Client: Which surface of the target does this minibinder cover? The target is an OmpA family protein from Flavobacteriaceae, possibly just one domain.

Target sequence: MNGTEGSKVEVASHTDSRGSRTSNQALSERRAQSVANYLISKGINSSRIVANGYGETRLKNRCADGVSCTEREHRANRRTEFRLINN

Starting binder: QRITITFTANDDPAEDKPEDGFDEEEIIELLLEFALPLAKEARRAARSGNKAALKLLIEFYQALAIALYDFMKKRKKKKKKKKK

Co-folded model of the target and the binder:
């Protein structure tokens, strides 16, 4: 709109690998959406913000199913990212 | 060419409240983690004349300011009621 050609923000939430993939996907989607909805309620145009949950599909380390890891290593995967996208 | 700038905040969610997403205090803490990186990008956008990026970043700062003000008002009302 008004000269902003494709600039958007993605709120991307991720879980660690513990729990079911379905539960983690749903959780991450709800978390990302809660942040996006909050920002929209504070004045960000809904056309400029998207929310995506990725569950455990984008781990930052080797801590997938079947791998024993510390809580610190799991915490590295529990994250929310704010991605500014400019085309 | 597409440009993607990523800011990351690690989540430490209450272990037994996954179904509602983040509450307001958790969202405020998350947004504060992004405040400095966003300011750096806004300065870059301003200096390079990238009006589209600057406008988007200003919109996010305006939303953050409103959120903080609203949140502080809620805490002020609690203090006044308790103090007096």
């Amino acid at each position: 709109m008004n000269g902003t050609e494709g600039s958007k923000v993605e709120v991307a939430s991720h879980t660690d690998s513990r729990g079911s993939r379905t539960s983690n996907q749903a959780l991450s989607e709800r978390r990302a959406q809660s942040v996006a909805n909050y920002l929209i309620s504070k004045g960000i145009n809904s056309s400029r913000i998207v929310a995506n949950g990725y569950g455990e599909t984008r781990l930052k380390n080797r801590c997938a199913d079947g791998v024993s890891c510390t809580e610190r290593e799991h915490r590295a995967n529990r994250r929310t990212e704010f991605r500014l996208i400019n085309n | 060419q597409r440009i993607t700038i990523t800011f990351t905040a690690n989540d430490d969610p209450a272990e037994d409240k996954p179904e509602d997403g983040f509450d307001e205090e958790e969202i405020i803490e998350l947004l504060l983690e992004f405040a400095l990186p966003l300011a750096k990008e806004a300065r870059r956008a301003a200096r390079s004349g990238n009006k589209a990026a600057l406008k988007l970043l200003i919109e996010f700062y305006q939303a953050l300011a409103i959120a903080l003000y609203d949140f502080m008002k809620k805490r002020k009302k609690k203090k006044k009621k308790k103090k007096k």

Consultant: It covers a strand edge and the neighboring helix. The binder's strand pairs with target Thr80 to Leu84, while a loop and two helices reach over target Arg31 to Lys42. Everything said here about structures and binding comes from computed predictions, not measurements.

Client: What do the binder mutations I3V, D12S and D20N do?

Consultant: Predicted affinity is essentially unchanged, so the starting design remains the baseline. Val3 trades a backbone hydrogen bond with target Asn86 for contact with target Arg83. Ser12 loses Asp12's salt bridges to target Arg75 and Arg78, suggesting they are dispensable here.

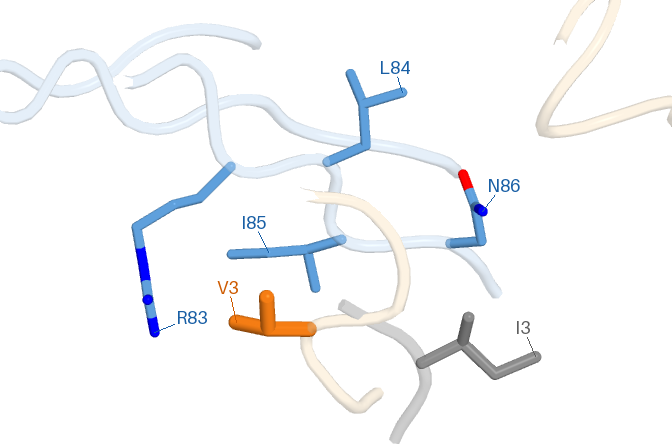
I3V near target Arg83 and Asn86, with the old side chain gray, the new one orange and target residues blue. These views use one predicted model apiece and draw its polar contacts as dashes; only those that persist from model to model count as bonds in the text.

Client: And T6A, F7H and F22T?

Consultant: That variant is predicted to bind more weakly. His7 loses Phe7's contact with target Phe82, whose backbone now pairs with Ala6, suggesting a slipped strand. Thr22 only grazes target Arg31 and Val35, where the larger ring rested.

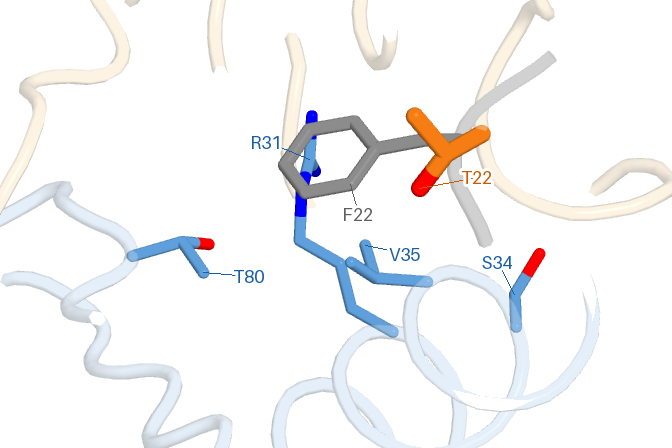
F22T beside target Arg31, Ser34 and Val35.

Client: What about Q1E, T6N and F22K?

Consultant: Predicted affinity decreases sharply, and no reliable complex emerges. Thr6 originally lies against target Glu81 and Arg83. Lysine may be a poor substitute for Phe22 beside nonpolar target Val35, but the mutations can't be separated.

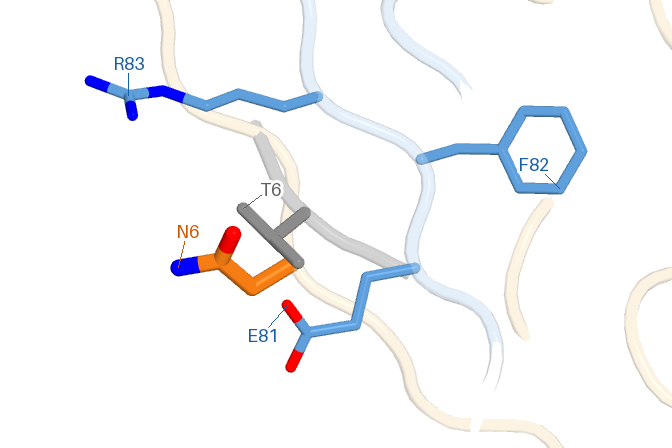
T6N beside target Glu81, Phe82 and Arg83.

Client: How do F7R, T8H and L30N fare?

Consultant: Binding is predicted to weaken. The binder shifts: Arg7 leaves target Phe82, His8 leaves target Arg79 and Glu81, and backbone bonds to target Leu84 and Asn86 disappear. Asn30's new hydrogen bond to target Thr80 apparently can't compensate.

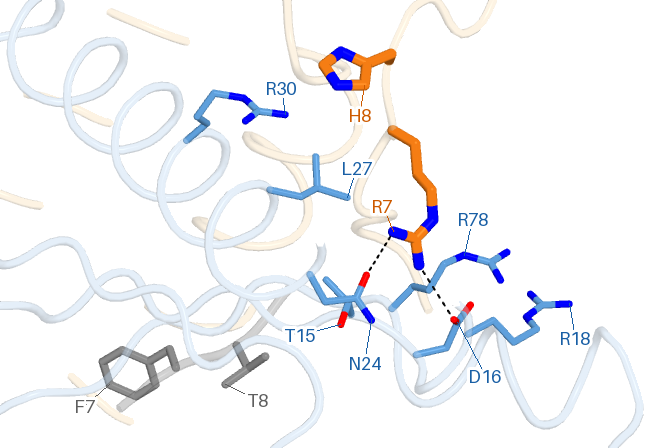
F7R and T8H near target Leu27, Arg30 and Arg78, with the old binder overlaid on the new pose.

Client: F22V with F34R?

Consultant: This pair is predicted to bind far more weakly, with no dependable placement. Both mutations remove aromatic rings, from target Val35 and Phe82 respectively, probably leaving nonpolar surface poorly covered.

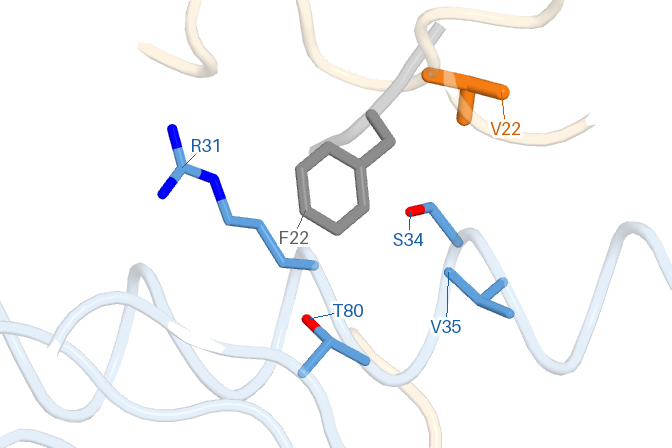
F22V, overlaid on the earlier pose, near target Arg31 and Val35.

Client: What happens with I5N and L38Q?

Consultant: Predicted affinity decreases steeply, and the binder's position is uncertain. Ile5 pairs with target Leu84 through its backbone, while binder Leu38 has no steady contact. Contacts explain little here; polar replacements might disturb the binder's own core.

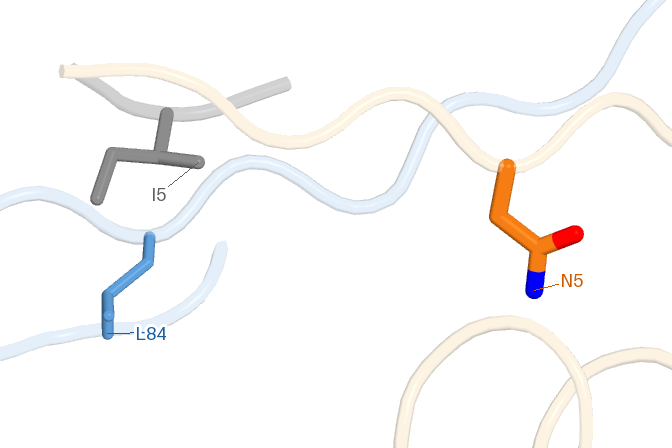
I5N, overlaid on the earlier pose, beside target Leu84.

Client: And L30A with A53Q?

Consultant: Much weaker binding is predicted. Ala30 gains contact with target Phe82, and position 53 still only brushes target Asn86. Elsewhere, Asn10 loses its hydrogen bonds to the backbone of target Arg75 and Ala76, so the damage may be indirect.

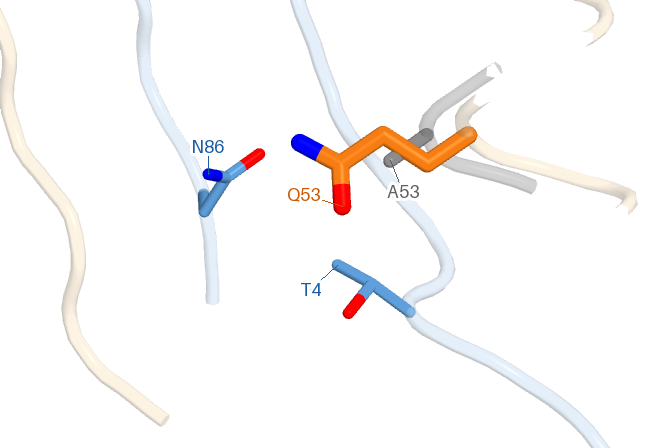
A53Q near target Thr4 and Asn86, with the old binder overlaid on the new pose.

Client: What do Q1N, E24I and F34K give?

Consultant: A large decrease in predicted affinity, without a trustworthy arrangement. Isoleucine can't reproduce Glu24's hydrogen bond to target Tyr38, and lysine would put a charge where Phe34 meets target Phe82. Either could matter.

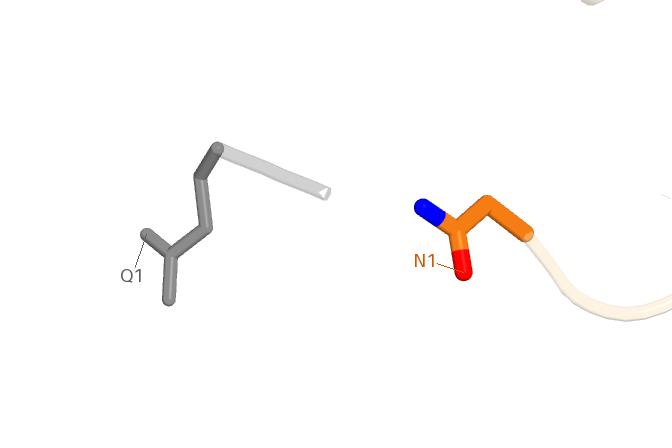
Q1N, overlaid on the earlier pose, with no target residue close enough to draw.

Client: How about D11P and E19L?

Consultant: The design is predicted to bind far more weakly and finds no clear position. The backbones of Asp11 and Glu19 originally bond to target Arg78 and Arg30, respectively. Proline lacks an amide hydrogen and restricts the backbone, which may distort this loop.

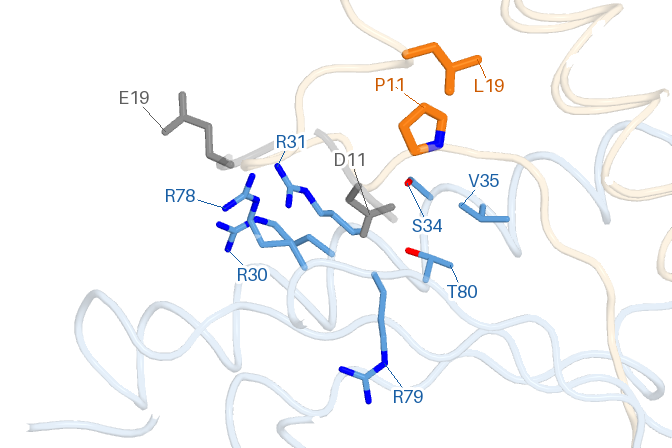
D11P and E19L, overlaid on the earlier pose, near target Arg30, Arg78 and Arg79.

Client: And D11Q, D12Y and I27M?

Consultant: Predicted affinity decreases. Gln11 bonds to target Thr80 but gives up the backbone pairing with target Arg78, and Tyr12 loses the salt bridges. Met27 retains contact with target Val35 and Tyr38, making the loop the likelier cause.

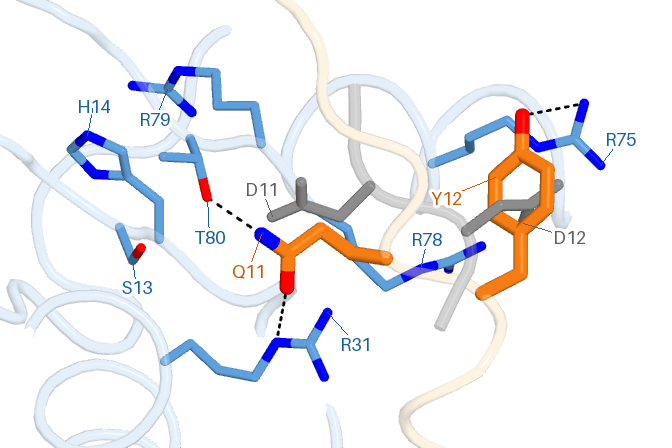
D11Q and D12Y near target Arg75, Arg78 and Thr80.

Client: What comes of F7D, L31M and A63R?

Consultant: They are predicted to bind much more weakly. The binder shifts, Asp7 loses target Phe82, and pairing with target Leu84 and Asn86 goes too. Met31 exchanges target Tyr38 for Phe82. Arg63 keeps target Ile44 but leaves target Lys42, perhaps through charge repulsion.

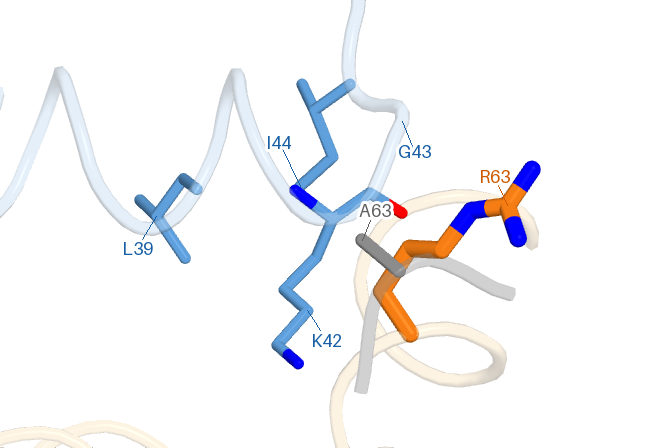
A63R beside target Leu39, Lys42 and Ile44.

Client: What about I3V with P18Q?

Consultant: Predicted affinity increases, and this becomes the baseline. Val3 again swaps the bond to target Asn86 for contact with target Arg83, while Gln18, like proline, only skims target Leu27 and Arg30. Glu59 also settles against target Arg48. I3V appeared in the neutral first step too, and the contacts don't clearly explain the gain.

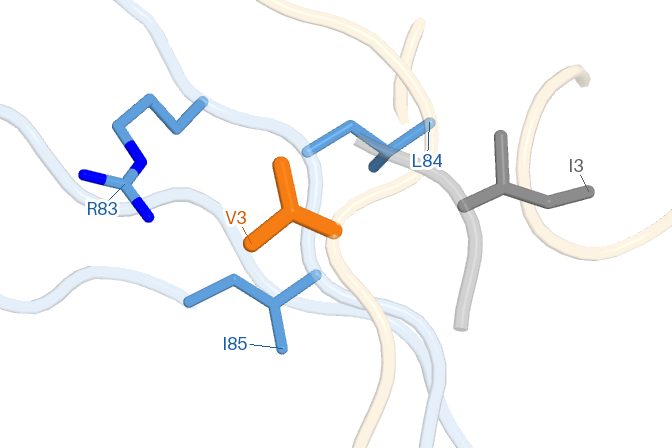
I3V near target Arg83, Leu84 and Ile85, with the old binder overlaid on the new pose.

Client: From there, L56Y and A63E?

Consultant: Predicted affinity decreases greatly, leaving no credible complex. Leu56 sits among target Ser7, Lys8, Arg48 and Leu84, where tyrosine may be too bulky. Glu63 would bring charge beside nonpolar target Ile44.

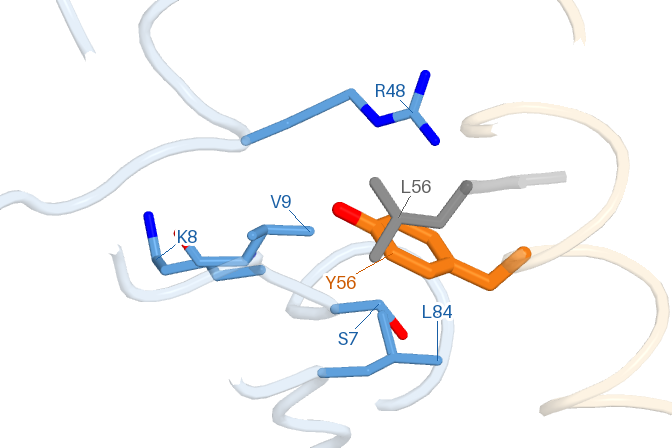
L56Y among target Ser7, Lys8, Arg48 and Leu84.

Client: And Q1N, A9L and E59W?

Consultant: That combination is predicted to bind far more weakly. Trp59 spreads over target Ser7, Lys8 and Val9 but forfeits the salt bridge to target Arg48. Leu9 keeps its backbone bond to target Thr80, and Asn1 stays peripheral. Touching more residues needn't help.

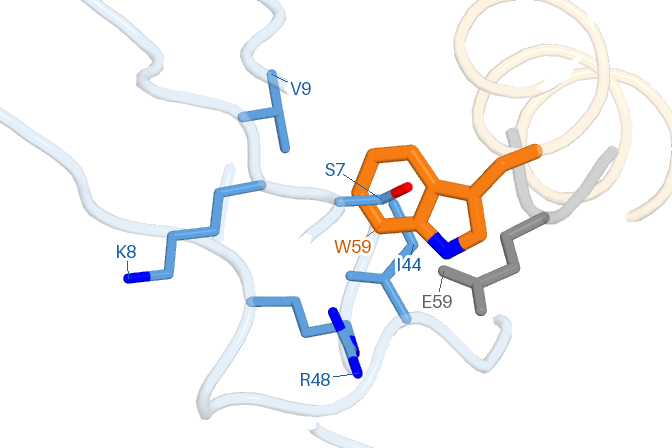
E59W beside target Ser7, Lys8, Val9 and Arg48.

Client: How do Q18A, A63M and A67V fare?

Consultant: The design is predicted to bind more tightly and becomes the baseline. Met63 keeps target Ile44 and reaches target Val9 instead of Lys42. Val67 retains target Tyr38 and Lys42, while Ala18 has no steady contact. Larger nonpolar side chains plausibly fill the interface better, though no mutation is isolated.

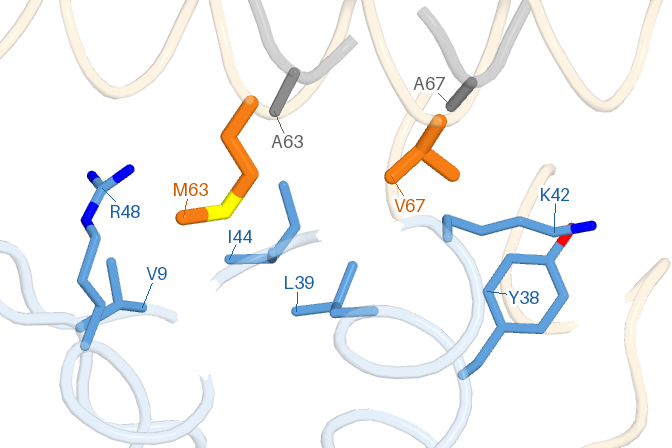
A63M and A67V near target Val9, Tyr38, Lys42 and Ile44, with the old binder overlaid on the new pose.

Client: What do D11E, L57K and E59Q do?

Consultant: Predicted affinity decreases sharply, and placement becomes unreliable. In the baseline, Asp11 bonds to target Arg78, Leu57 grazes target Leu84, and Glu59 bonds to target Ser7. Preserving position 11's charge isn't enough in this combination.

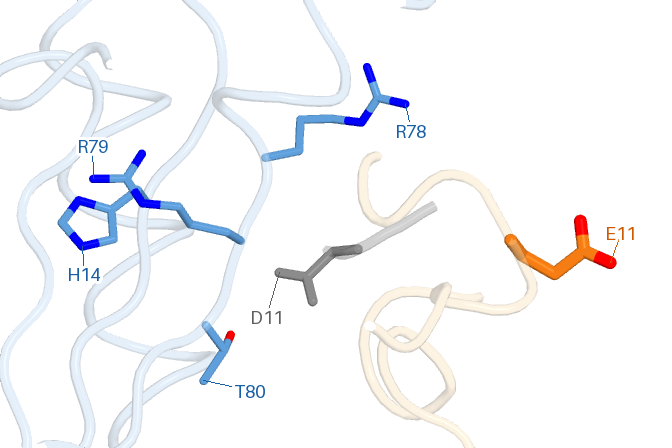
D11E, overlaid on the earlier pose, near target Arg78, Arg79 and Thr80.

Client: Q1N with D11P?

Consultant: This one is predicted to bind more weakly. Pro11 loses the hydrogen bonds to target Arg78, and Asn1 and Val3 release target Asn86, apparently loosening both ends of the strand.

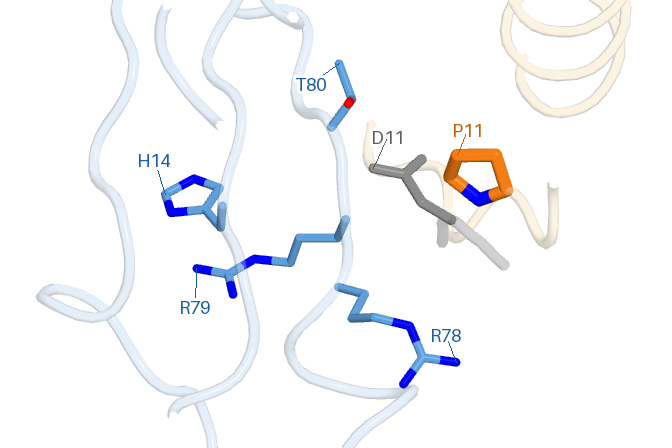
D11P near target His14, Arg78 and Thr80.

Client: How about A9E and F34H?

Consultant: Predicted affinity decreases substantially. His34 still meets target Phe82 and bonds to target Thr80, but Glu9 loses alanine's backbone pairing with that threonine. Taken with A9L, this hints that position 9 suits a small residue.

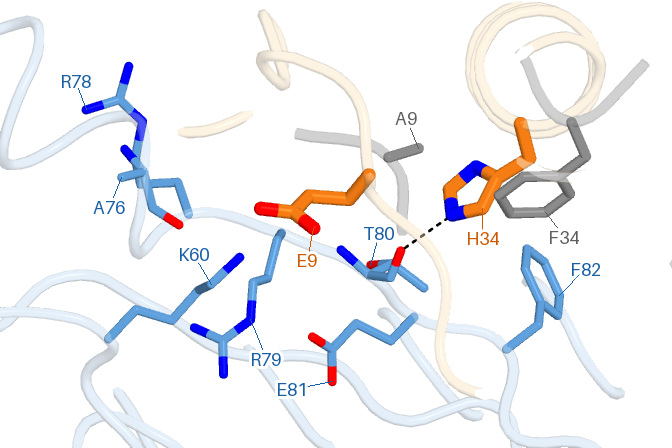
A9E and F34H near target Arg79, Thr80 and Phe82.

Client: And N10P with D11P?

Consultant: Far weaker binding is predicted. Pro10 loses Asn10's hydrogen bonds to the backbone of target Arg75, Ala76 and Arg78. Pro11 touches target Arg75 but no longer bonds to target Arg78. Neither proline can donate a hydrogen bond, which likely contributes.

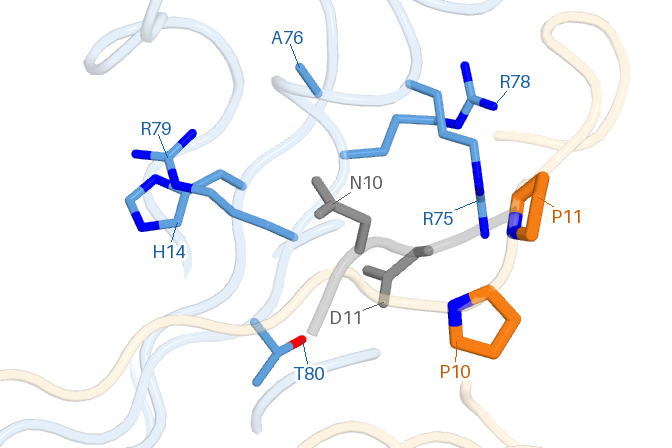
N10P and D11P near target Arg75, Ala76 and Arg78.

Client: Which design is best overall?

Consultant: The one carrying I3V, P18A (by way of glutamine), A63M and A67V. It is predicted to bind far more tightly than the start, with a confidently modelled interface.

Final binder: QRVTITFTANDDPAEDKAEDGFDEEEIIELLLEFALPLAKEARRAARSGNKAALKLLIEFYQMLAIVLYDFMKKRKKKKKKKKK

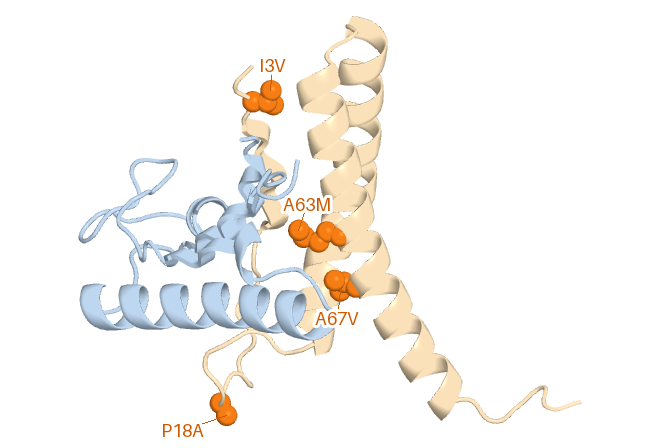
The final complex, with the target pale blue, the binder pale orange and side chains that differ from the start as orange spheres.

Client: So what does this target want from a binder?

Consultant: The predictions favor a strand whose Ile5, Phe7 and small Ala9 pair with target Leu84, Phe82 and Thr80, followed by short, polar Asn10 and Asp11 bonding around target Arg75 to Arg78.

They also favor aromatic Phe22 and Phe34 against target Val35 and Phe82, leucine at binder position 56, and nonpolar Met63 and Val67 toward target Val9, Ile44 and Tyr38. Around these, acidic Glu24, Glu59 and Asp70 meet target Tyr38, Ser7 and Lys42.

Since every step combines mutations, single-position rules are inferences. Still, the predictions argue against proline at binder positions 10 and 11, bulk at 9, losing the phenylalanines at 7, 22 and 34, and charge at 63.